The target was the bacterial Ig-like domain-containing protein from Alkalibacterium.

Target sequence: MINKLIRMVGLLTALIIASACGNTKEASPFEETDGLEGVSIELSEEVYARENDTFRLTVSNESETEITYGIAFTVEKQEGDNWYIVEPEEEMAFILIAHVLSPKEASEETLNMDYYEPFDEGKYRVVRQIEGEPLTAEFRVEE

Starting antibody Fv, with each chain numbered sequentially: VH: QVQLQESGPGLVKPSETLSLTCTVSGFSFRFNYWHWVRQAPGKGLEWLGVIYLNWGAQYNTPFTSRLTISVDTSKNQFSLKLSSVTAADTAVYYCAREDDNFNFHWGQGTLVTVSS VL: EIVLTQSPDFQSVTPKEKVTITCRASQSVSILLHWYQQKPDQSPKLLIKHASTLLSGIPSRFSGSGSGTDFTLTINSLEAEDAATYYCQQIGNFPLTFGQGTKLEIK

Computed backbone of the complex, before any changes:
Amino acid sequence: MINKLIRMVGLLTALIIASACGNTKEASPFEETDGLEGVSIELSEEVYARENDTFRLTVSNESETEITYGIAFTVEKQEGDNWYIVEPEEEMAFILIAHVLSPKEASEETLNMDYYEPFDEGKYRVVRQIEGEPLTAEFRVEE
Amino acid sequence: QVQLQESGPGLVKPSETLSLTCTVSGFSFRFNYWHWVRQAPGKGLEWLGVIYLNWGAQYNTPFTSRLTISVDTSKNQFSLKLSSVTAADTAVYYCAREDDNFNFHWGQGTLVTVSS
Amino acid sequence: EIVLTQSPDFQSVTPKEKVTITCRASQSVSILLHWYQQKPDQSPKLLIKHASTLLSGIPSRFSGSGSGTDFTLTINSLEAEDAATYYCQQIGNFPLTFGQGTKLEIK
């Protein structure tokens, strides 16, 4: 509620100051990540090309309960010690498909990265909210 | 406190465009699904569509040619425009936020009457 | 489109009695079904998400069960304030759909 709005305003203020240098950045709102016990996400590769790569994401449920999650994800780029939201260049066509994953199971899916400009070189992460908790999978982009 | 507040004209003439806004307070538009749902007098709930910030919208099939949902983050608002209205579009219109844990949070609703 | 059919459409109930409302989906929605309560002139209120998860602040007399196509909302000891219309909603497939509603009245 108020804490969420206050964080967003503070982050936007920082982004506005940074945008005086030629682009607008929005800092990640996720202060804590990967806090859901027994549940993780992982990309099939650690290093990707700038474009035309296939991103396969695996959600693993090693917990004792079913988990639910949607298909939405975000991409963030690391700049210094901070993470910043990467905006897609086109409106994303999404399908609201909720996933249910049984205890001790894993599920793989292909992420559609075609909505993004080719990634600059650097360190990135995919963020996906599962059971309301932000989980991350890091990757690098190299030529 | 009120987190979602619908606003717009309560009366719209047939064939015109129904235009509503939902003002959001206390929540980021990011990482939330923003829905419109309506309820004709004495009838059930009808889902109209959803938008996820700047990444597109999905519309219920009967509305794909008439309905536009959009977000204006600078005004803390998201909007509904429904063109070519008839008396059948008379309803209470609700905005709703679906958070990252599938909880739905509803506005209070606003009655829109389509009449000459 | 997944059609949700509720039963009964209407029920008049004595306080303290157990009430059961069913929702049947035309295709499986797994556990991706919500239950709402709507009182006159109010917006819908989410009671139960994902078939059986009771939301915070909702009295424990409410419970939900089911998976796939057959779902049940139970009110174990009806109170006067529970007079309302109840809707199921599926969130597993676009378009999102609601059941036609079940109206509960107090005898």

None of these binders was made or assayed, so all structures and binding effects are predictions.

The first candidate changed heavy-chain tyrosine 52 to valine and light-chain asparagine 93 to isoleucine. Predicted affinity was far lower than for the starting design. Tyr52 in CDR-H2 had rested against target Ala72 and Phe94, while Asn93 in CDR-L3 only grazed target Leu96. Valine probably lacked the ring's reach, but the candidate could not be placed reliably on the target, and neither mutation was tried alone.

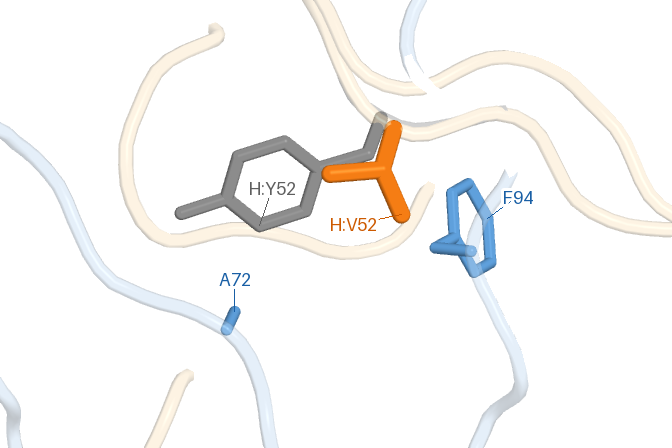
Heavy-chain tyrosine 52 to valine, overlaid on the earlier pose, with the old side chain gray, the new one orange and target Ala72 and Phe94 blue. Each close-up shows one of several predicted models, with close polar atoms joined by dashes; the text goes by what most predictions agree on, which may be fewer bonds.

Mutating heavy-chain arginine 30 to isoleucine made the modelled interaction much weaker. This CDR-H1 arginine had formed salt bridges with target Glu26 and Glu87 and lain against Ile85. No dependable structure emerged, but a short, uncharged side chain cannot pair with glutamates, which likely explains the loss.

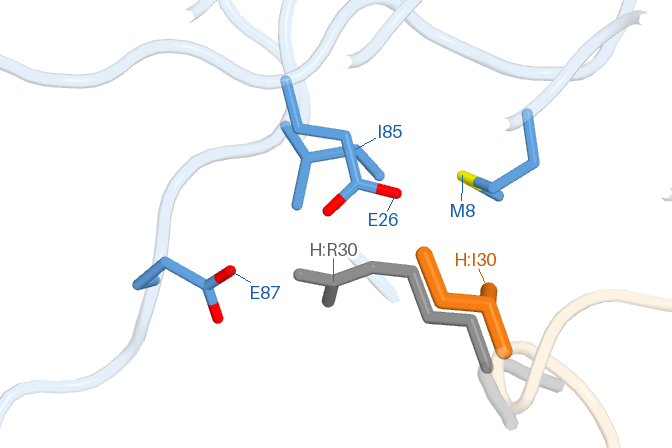
Heavy-chain arginine 30 to isoleucine, overlaid on the earlier pose, with target Met8, Glu26, Ile85 and Glu87.

The next candidate changed light-chain glycine 92 to serine and asparagine 93 to phenylalanine, and it underperformed in silico. Both CDR-L3 residues had sat at the edge of contact, Gly92 near target Leu96, Ile97 and Ala98, and Asn93 near Leu96. Added bulk may have crowded this target loop, although the new binding geometry was too uncertain to tell.

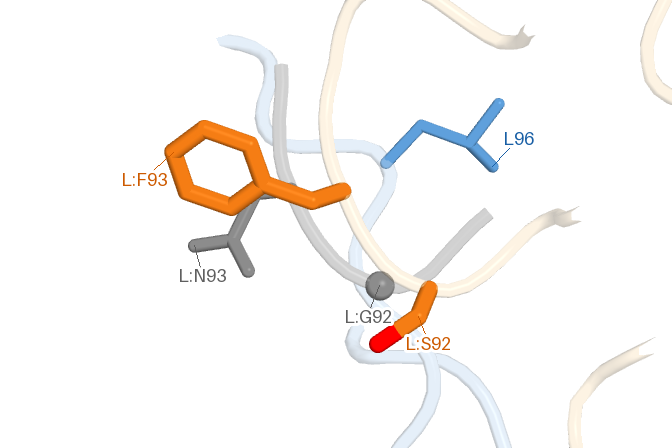
Light-chain glycine 92 to serine and asparagine 93 to phenylalanine, with target Leu96.

With heavy-chain glycine 26 to arginine and glycine 56 to serine, predicted binding was greatly reduced. Gly26 in CDR-H1 had made no consistent contact, whereas Gly56 in CDR-H2 had brushed target Glu91, Met92 and Phe94. Glycine fits tight spaces and allows backbone angles that other residues resist, so either replacement could have been costly. The model gave no trustworthy pose to separate them.

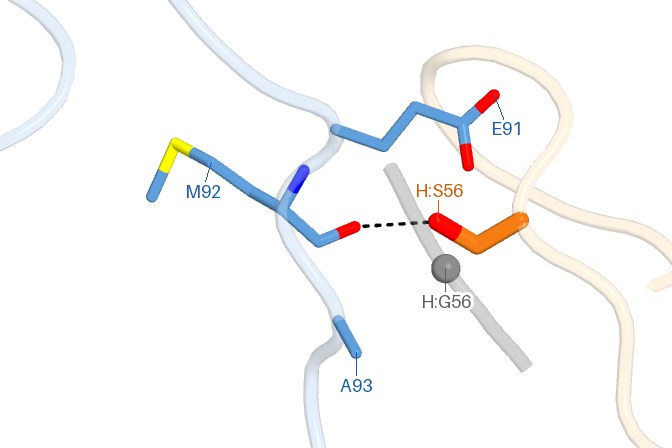
Heavy-chain glycine 56 to serine, with target Glu91, Met92 and Ala93.

Changing heavy-chain phenylalanine 31 to serine decreased predicted affinity sharply. The CDR-H1 ring had covered target Pro29, Phe30 and Thr74, a largely nonpolar patch suited to an aromatic partner. The new contacts could not be established, but a small polar serine would be expected to leave that patch uncovered.

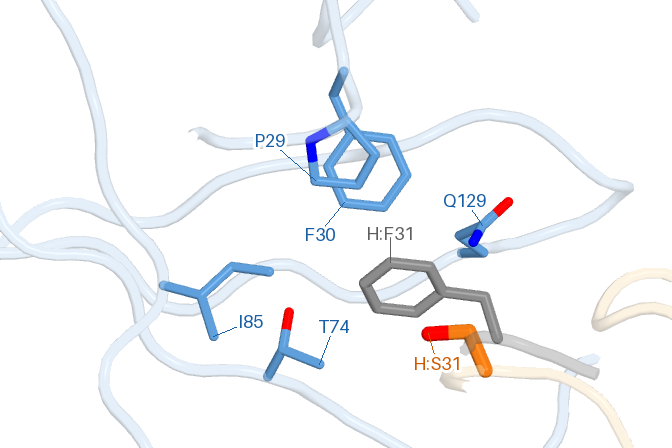
Heavy-chain phenylalanine 31 to serine, with target Pro29, Phe30, Thr74, Ile85 and Gln129.

Another candidate carried only heavy-chain glycine 56 to isoleucine. The modelled interaction became much weaker, with no reliable bound arrangement. This showed that a mutation at position 56 could do harm by itself. A branched side chain may not have fitted beside target Glu91, Met92 and Phe94, or may have strained CDR-H2.

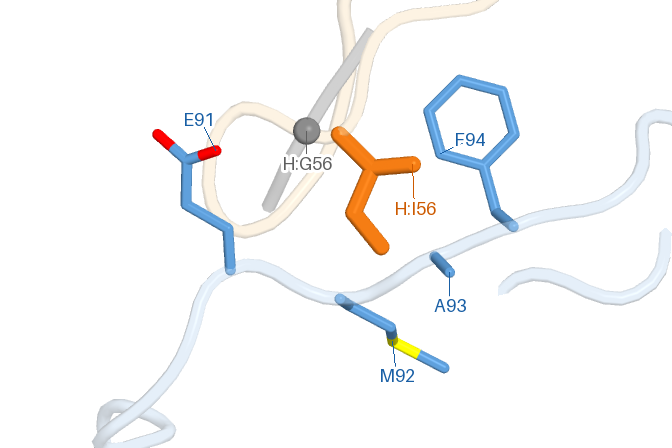
Heavy-chain glycine 56 to isoleucine, overlaid on the earlier pose, with target Glu91, Met92, Ala93 and Phe94.

Heavy-chain glycine 56 to alanine was then paired with heavy-chain asparagine 101 to aspartate, and predicted affinity was lower. Asn101 in CDR-H3 had lain against target Gly132, so aspartate might have brought a negative charge near the neighbouring Glu131. Equally, even a methyl group might have been too much at position 56. The pose was uncertain, leaving both readings open.

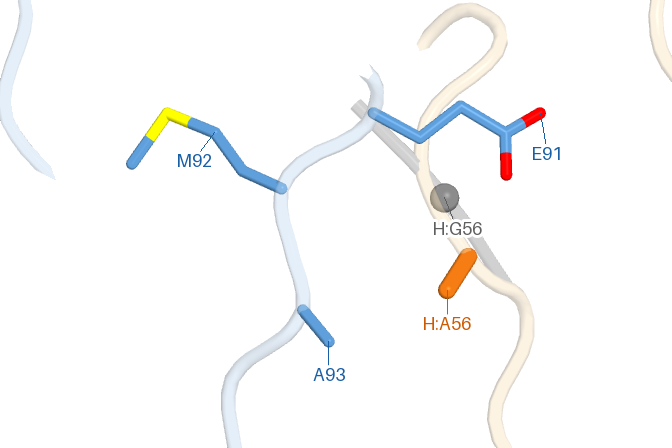
Heavy-chain glycine 56 to alanine, with target Glu91, Met92 and Ala93.

The candidate with heavy-chain tyrosine 33 to serine underperformed in silico by a wide margin. Tyr33 in CDR-H1 had pressed against target Phe94 and Leu96. Removing its ring plausibly took support away from these hydrophobic residues, though no convincing complex was obtained. The starting design remained the best design so far.

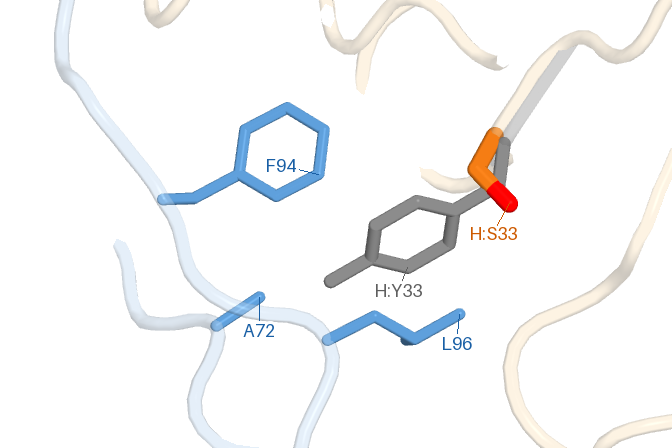
Heavy-chain tyrosine 33 to serine, overlaid on the earlier pose, with target Ala72, Phe94 and Leu96.

Mutating heavy-chain glutamate 98 to lysine increased predicted affinity greatly, and this candidate became the best design so far. The contacts at this CDR-H3 position did not explain the gain: the glutamate had only skimmed target Leu96, and the lysine made no lasting contact. Elsewhere, however, heavy-chain Trp47 now met the side chain of target Leu96, and heavy-chain Gln58 hydrogen-bonded to its backbone. The mutation may have acted indirectly, helping that leucine settle against the antibody, and the charge reversal may also have suited an acidic target. Lys98 was carried forward.

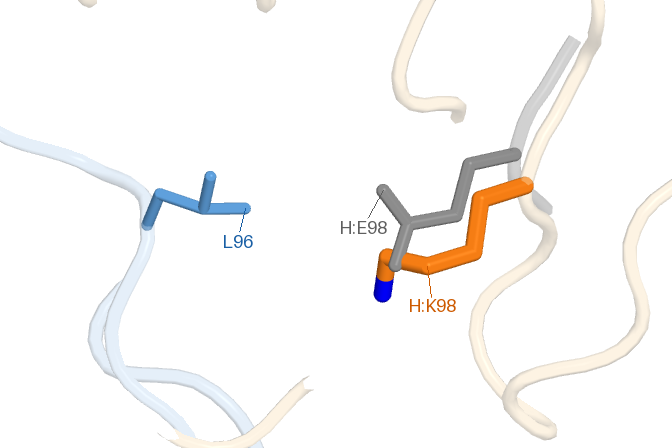
Heavy-chain glutamate 98 to lysine, with target Leu96.

On that background, heavy-chain phenylalanine 31 to valine was combined with heavy-chain asparagine 54 to threonine. Predicted binding was strongly reduced. Val31 still reached target Phe30 but no longer Pro29 or Thr74. In CDR-H2, Thr54 stayed against target Pro88 but lacked the asparagine's hydrogen bond to Glu87 and its backbone-to-backbone bond with Met92. The new contacts with target Leu96 also disappeared, and heavy-chain Gln58 bonded to the backbone of target Phe94 instead. Both sites lost contacts, so neither could take the blame alone.

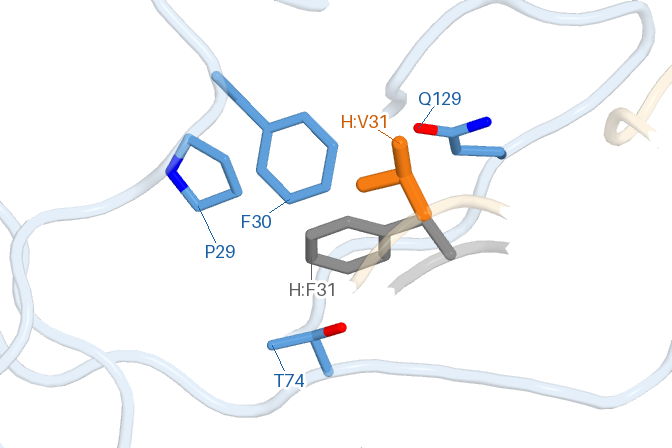
Heavy-chain phenylalanine 31 to valine, with target Pro29, Phe30, Thr74 and Gln129.

With heavy-chain arginine 30 to histidine, predicted affinity was far lower than for the best design so far. Histidine is shorter than arginine and mostly uncharged at neutral pH, so it probably could not sustain the salt bridges to target Glu26 and Glu87. Its own placement remained unresolved.

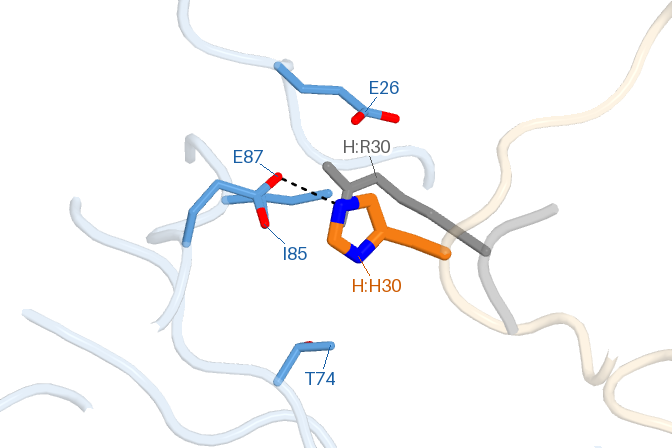
Heavy-chain arginine 30 to histidine, with target Glu26, Thr74, Ile85 and Glu87.

The next candidate changed heavy-chain asparagine 54 to histidine and aspartate 100 to alanine. It outperformed the best design so far in silico and replaced it, so both mutations were kept alongside Lys98. His54 preserved the backbone bond with target Met92 and the contact with Pro88, and it leaned against Glu87 where asparagine had made a hydrogen bond. In CDR-H3, Ala100 still touched target Gln129 without the aspartate's hydrogen bond. The broader ring, or one less negative charge facing an acidic surface, may have outweighed the lost bonds, but neither mutation was isolated.

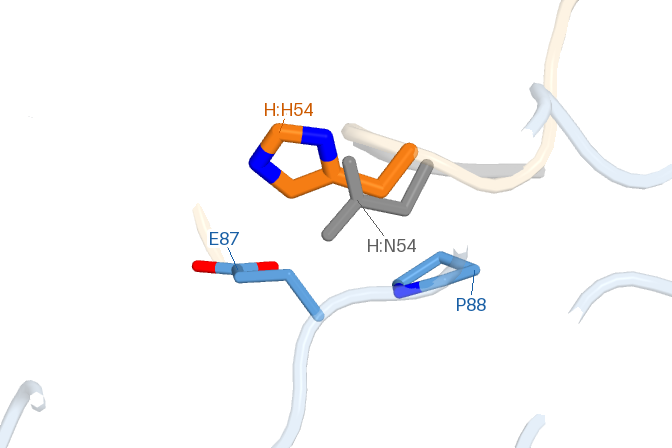
Heavy-chain asparagine 54 to histidine, with target Glu87 and Pro88.

Heavy-chain arginine 30 to tyrosine, together with heavy-chain alanine 100 to serine, weakened the modelled interaction. Tyr30 kept contact with target Ile85 and reached Pro29, but both salt bridges were gone. Ser100 remained against target Gln129 and added a hydrogen bond to the backbone of Gly132. Heavy-chain Phe31 and Asn101 also picked up contacts with target Gln129 and Glu131, respectively. These additions apparently did not make up for the lost charge pairing, although a cost from the serine could not be excluded.

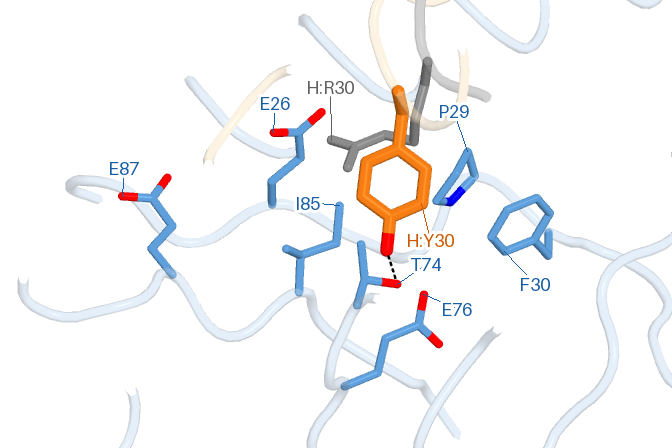
Heavy-chain arginine 30 to tyrosine, with target Glu26, Pro29, Phe30, Thr74, Glu76, Ile85 and Glu87.

After the mutation of heavy-chain tyrosine 33 to tryptophan, predicted affinity decreased. In the best design so far, Tyr33 made only glancing contact with target Ala72 and Leu96. Tryptophan engaged target Phe94, but heavy-chain Trp47, Val50 and Gln58 all lost their hold on target Leu96. The larger ring seemed to gain its own contact at the price of unseating that leucine.

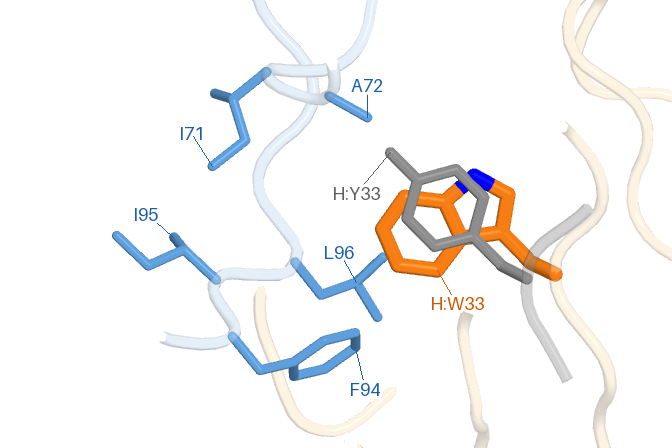
Heavy-chain tyrosine 33 to tryptophan, with target Ile71, Ala72, Phe94, Ile95 and Leu96.

Changing heavy-chain arginine 30 to glutamate reduced predicted binding. The salt bridges gave way to a negative charge close to target Glu26, which was probably repulsive. Heavy-chain Phe31 gained contact with target Gln129, while heavy-chain Val50 lost touch with target Leu96.

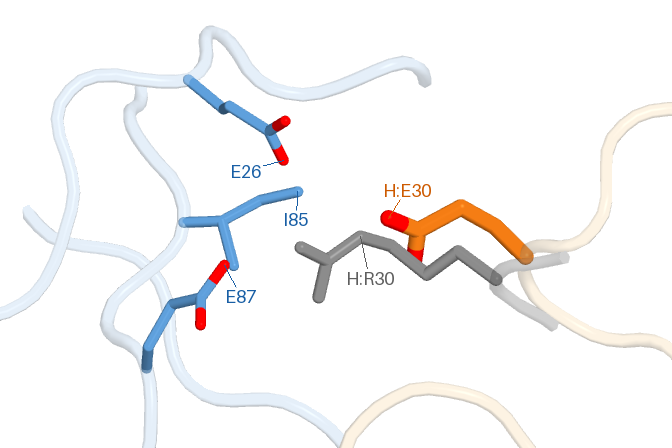
Heavy-chain arginine 30 to glutamate, with target Glu26, Ile85 and Glu87.

The best design overall carried three heavy-chain mutations: asparagine 54 to histidine, glutamate 98 to lysine and aspartate 100 to alanine. Its predicted affinity was far higher than that of the starting design, and its interface was modelled with moderate confidence.

Final sequence: VH: QVQLQESGPGLVKPSETLSLTCTVSGFSFRFNYWHWVRQAPGKGLEWLGVIYLHWGAQYNTPFTSRLTISVDTSKNQFSLKLSSVTAADTAVYYCARKDANFNFHWGQGTLVTVSS VL: EIVLTQSPDFQSVTPKEKVTITCRASQSVSILLHWYQQKPDQSPKLLIKHASTLLSGIPSRFSGSGSGTDFTLTINSLEAEDAATYYCQQIGNFPLTFGQGTKLEIK

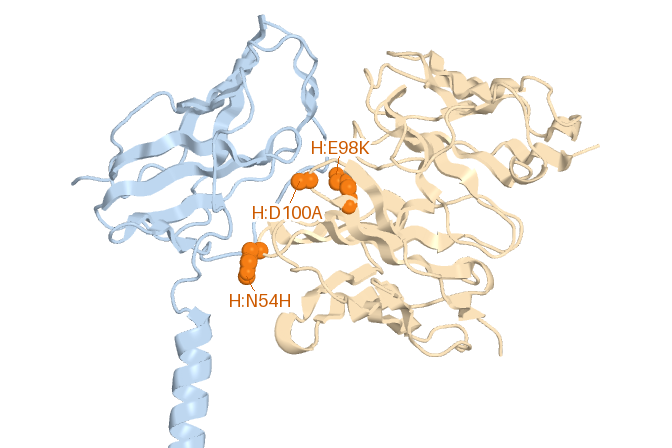
The whole final complex, with the target pale blue, the binder pale orange and the side chains that differ from the start as orange spheres.

Overall, the predictions favored a binder that held target Leu96 closely, with heavy-chain Trp47 and Val50 and light-chain Leu96 around its side chain and heavy-chain Gln58 bonded to its backbone. They also favored a long, positive arginine at heavy-chain position 30 for target Glu26 and Glu87, and an aromatic ring at position 31 for target Pro29, Phe30 and Thr74. Heavy-chain aromatics carried much of the remaining interface, with Tyr52 and Trp55 around target Ala72, and Phe102 against target Thr68, Tyr69 and Ala98. Light-chain Ile31 and Leu32 supplied nonpolar cover for target Val100.

Elsewhere in the heavy chain, the predictions preferred lysine over glutamate at 98, histidine at 54 together with alanine at 100, glycine at 56, and tyrosine over both serine and tryptophan at 33. They argued against shrinking the aromatic contacts, placing negative charge near the target's glutamates, and adding contacts at the expense of the salt bridges or the grip on target Leu96.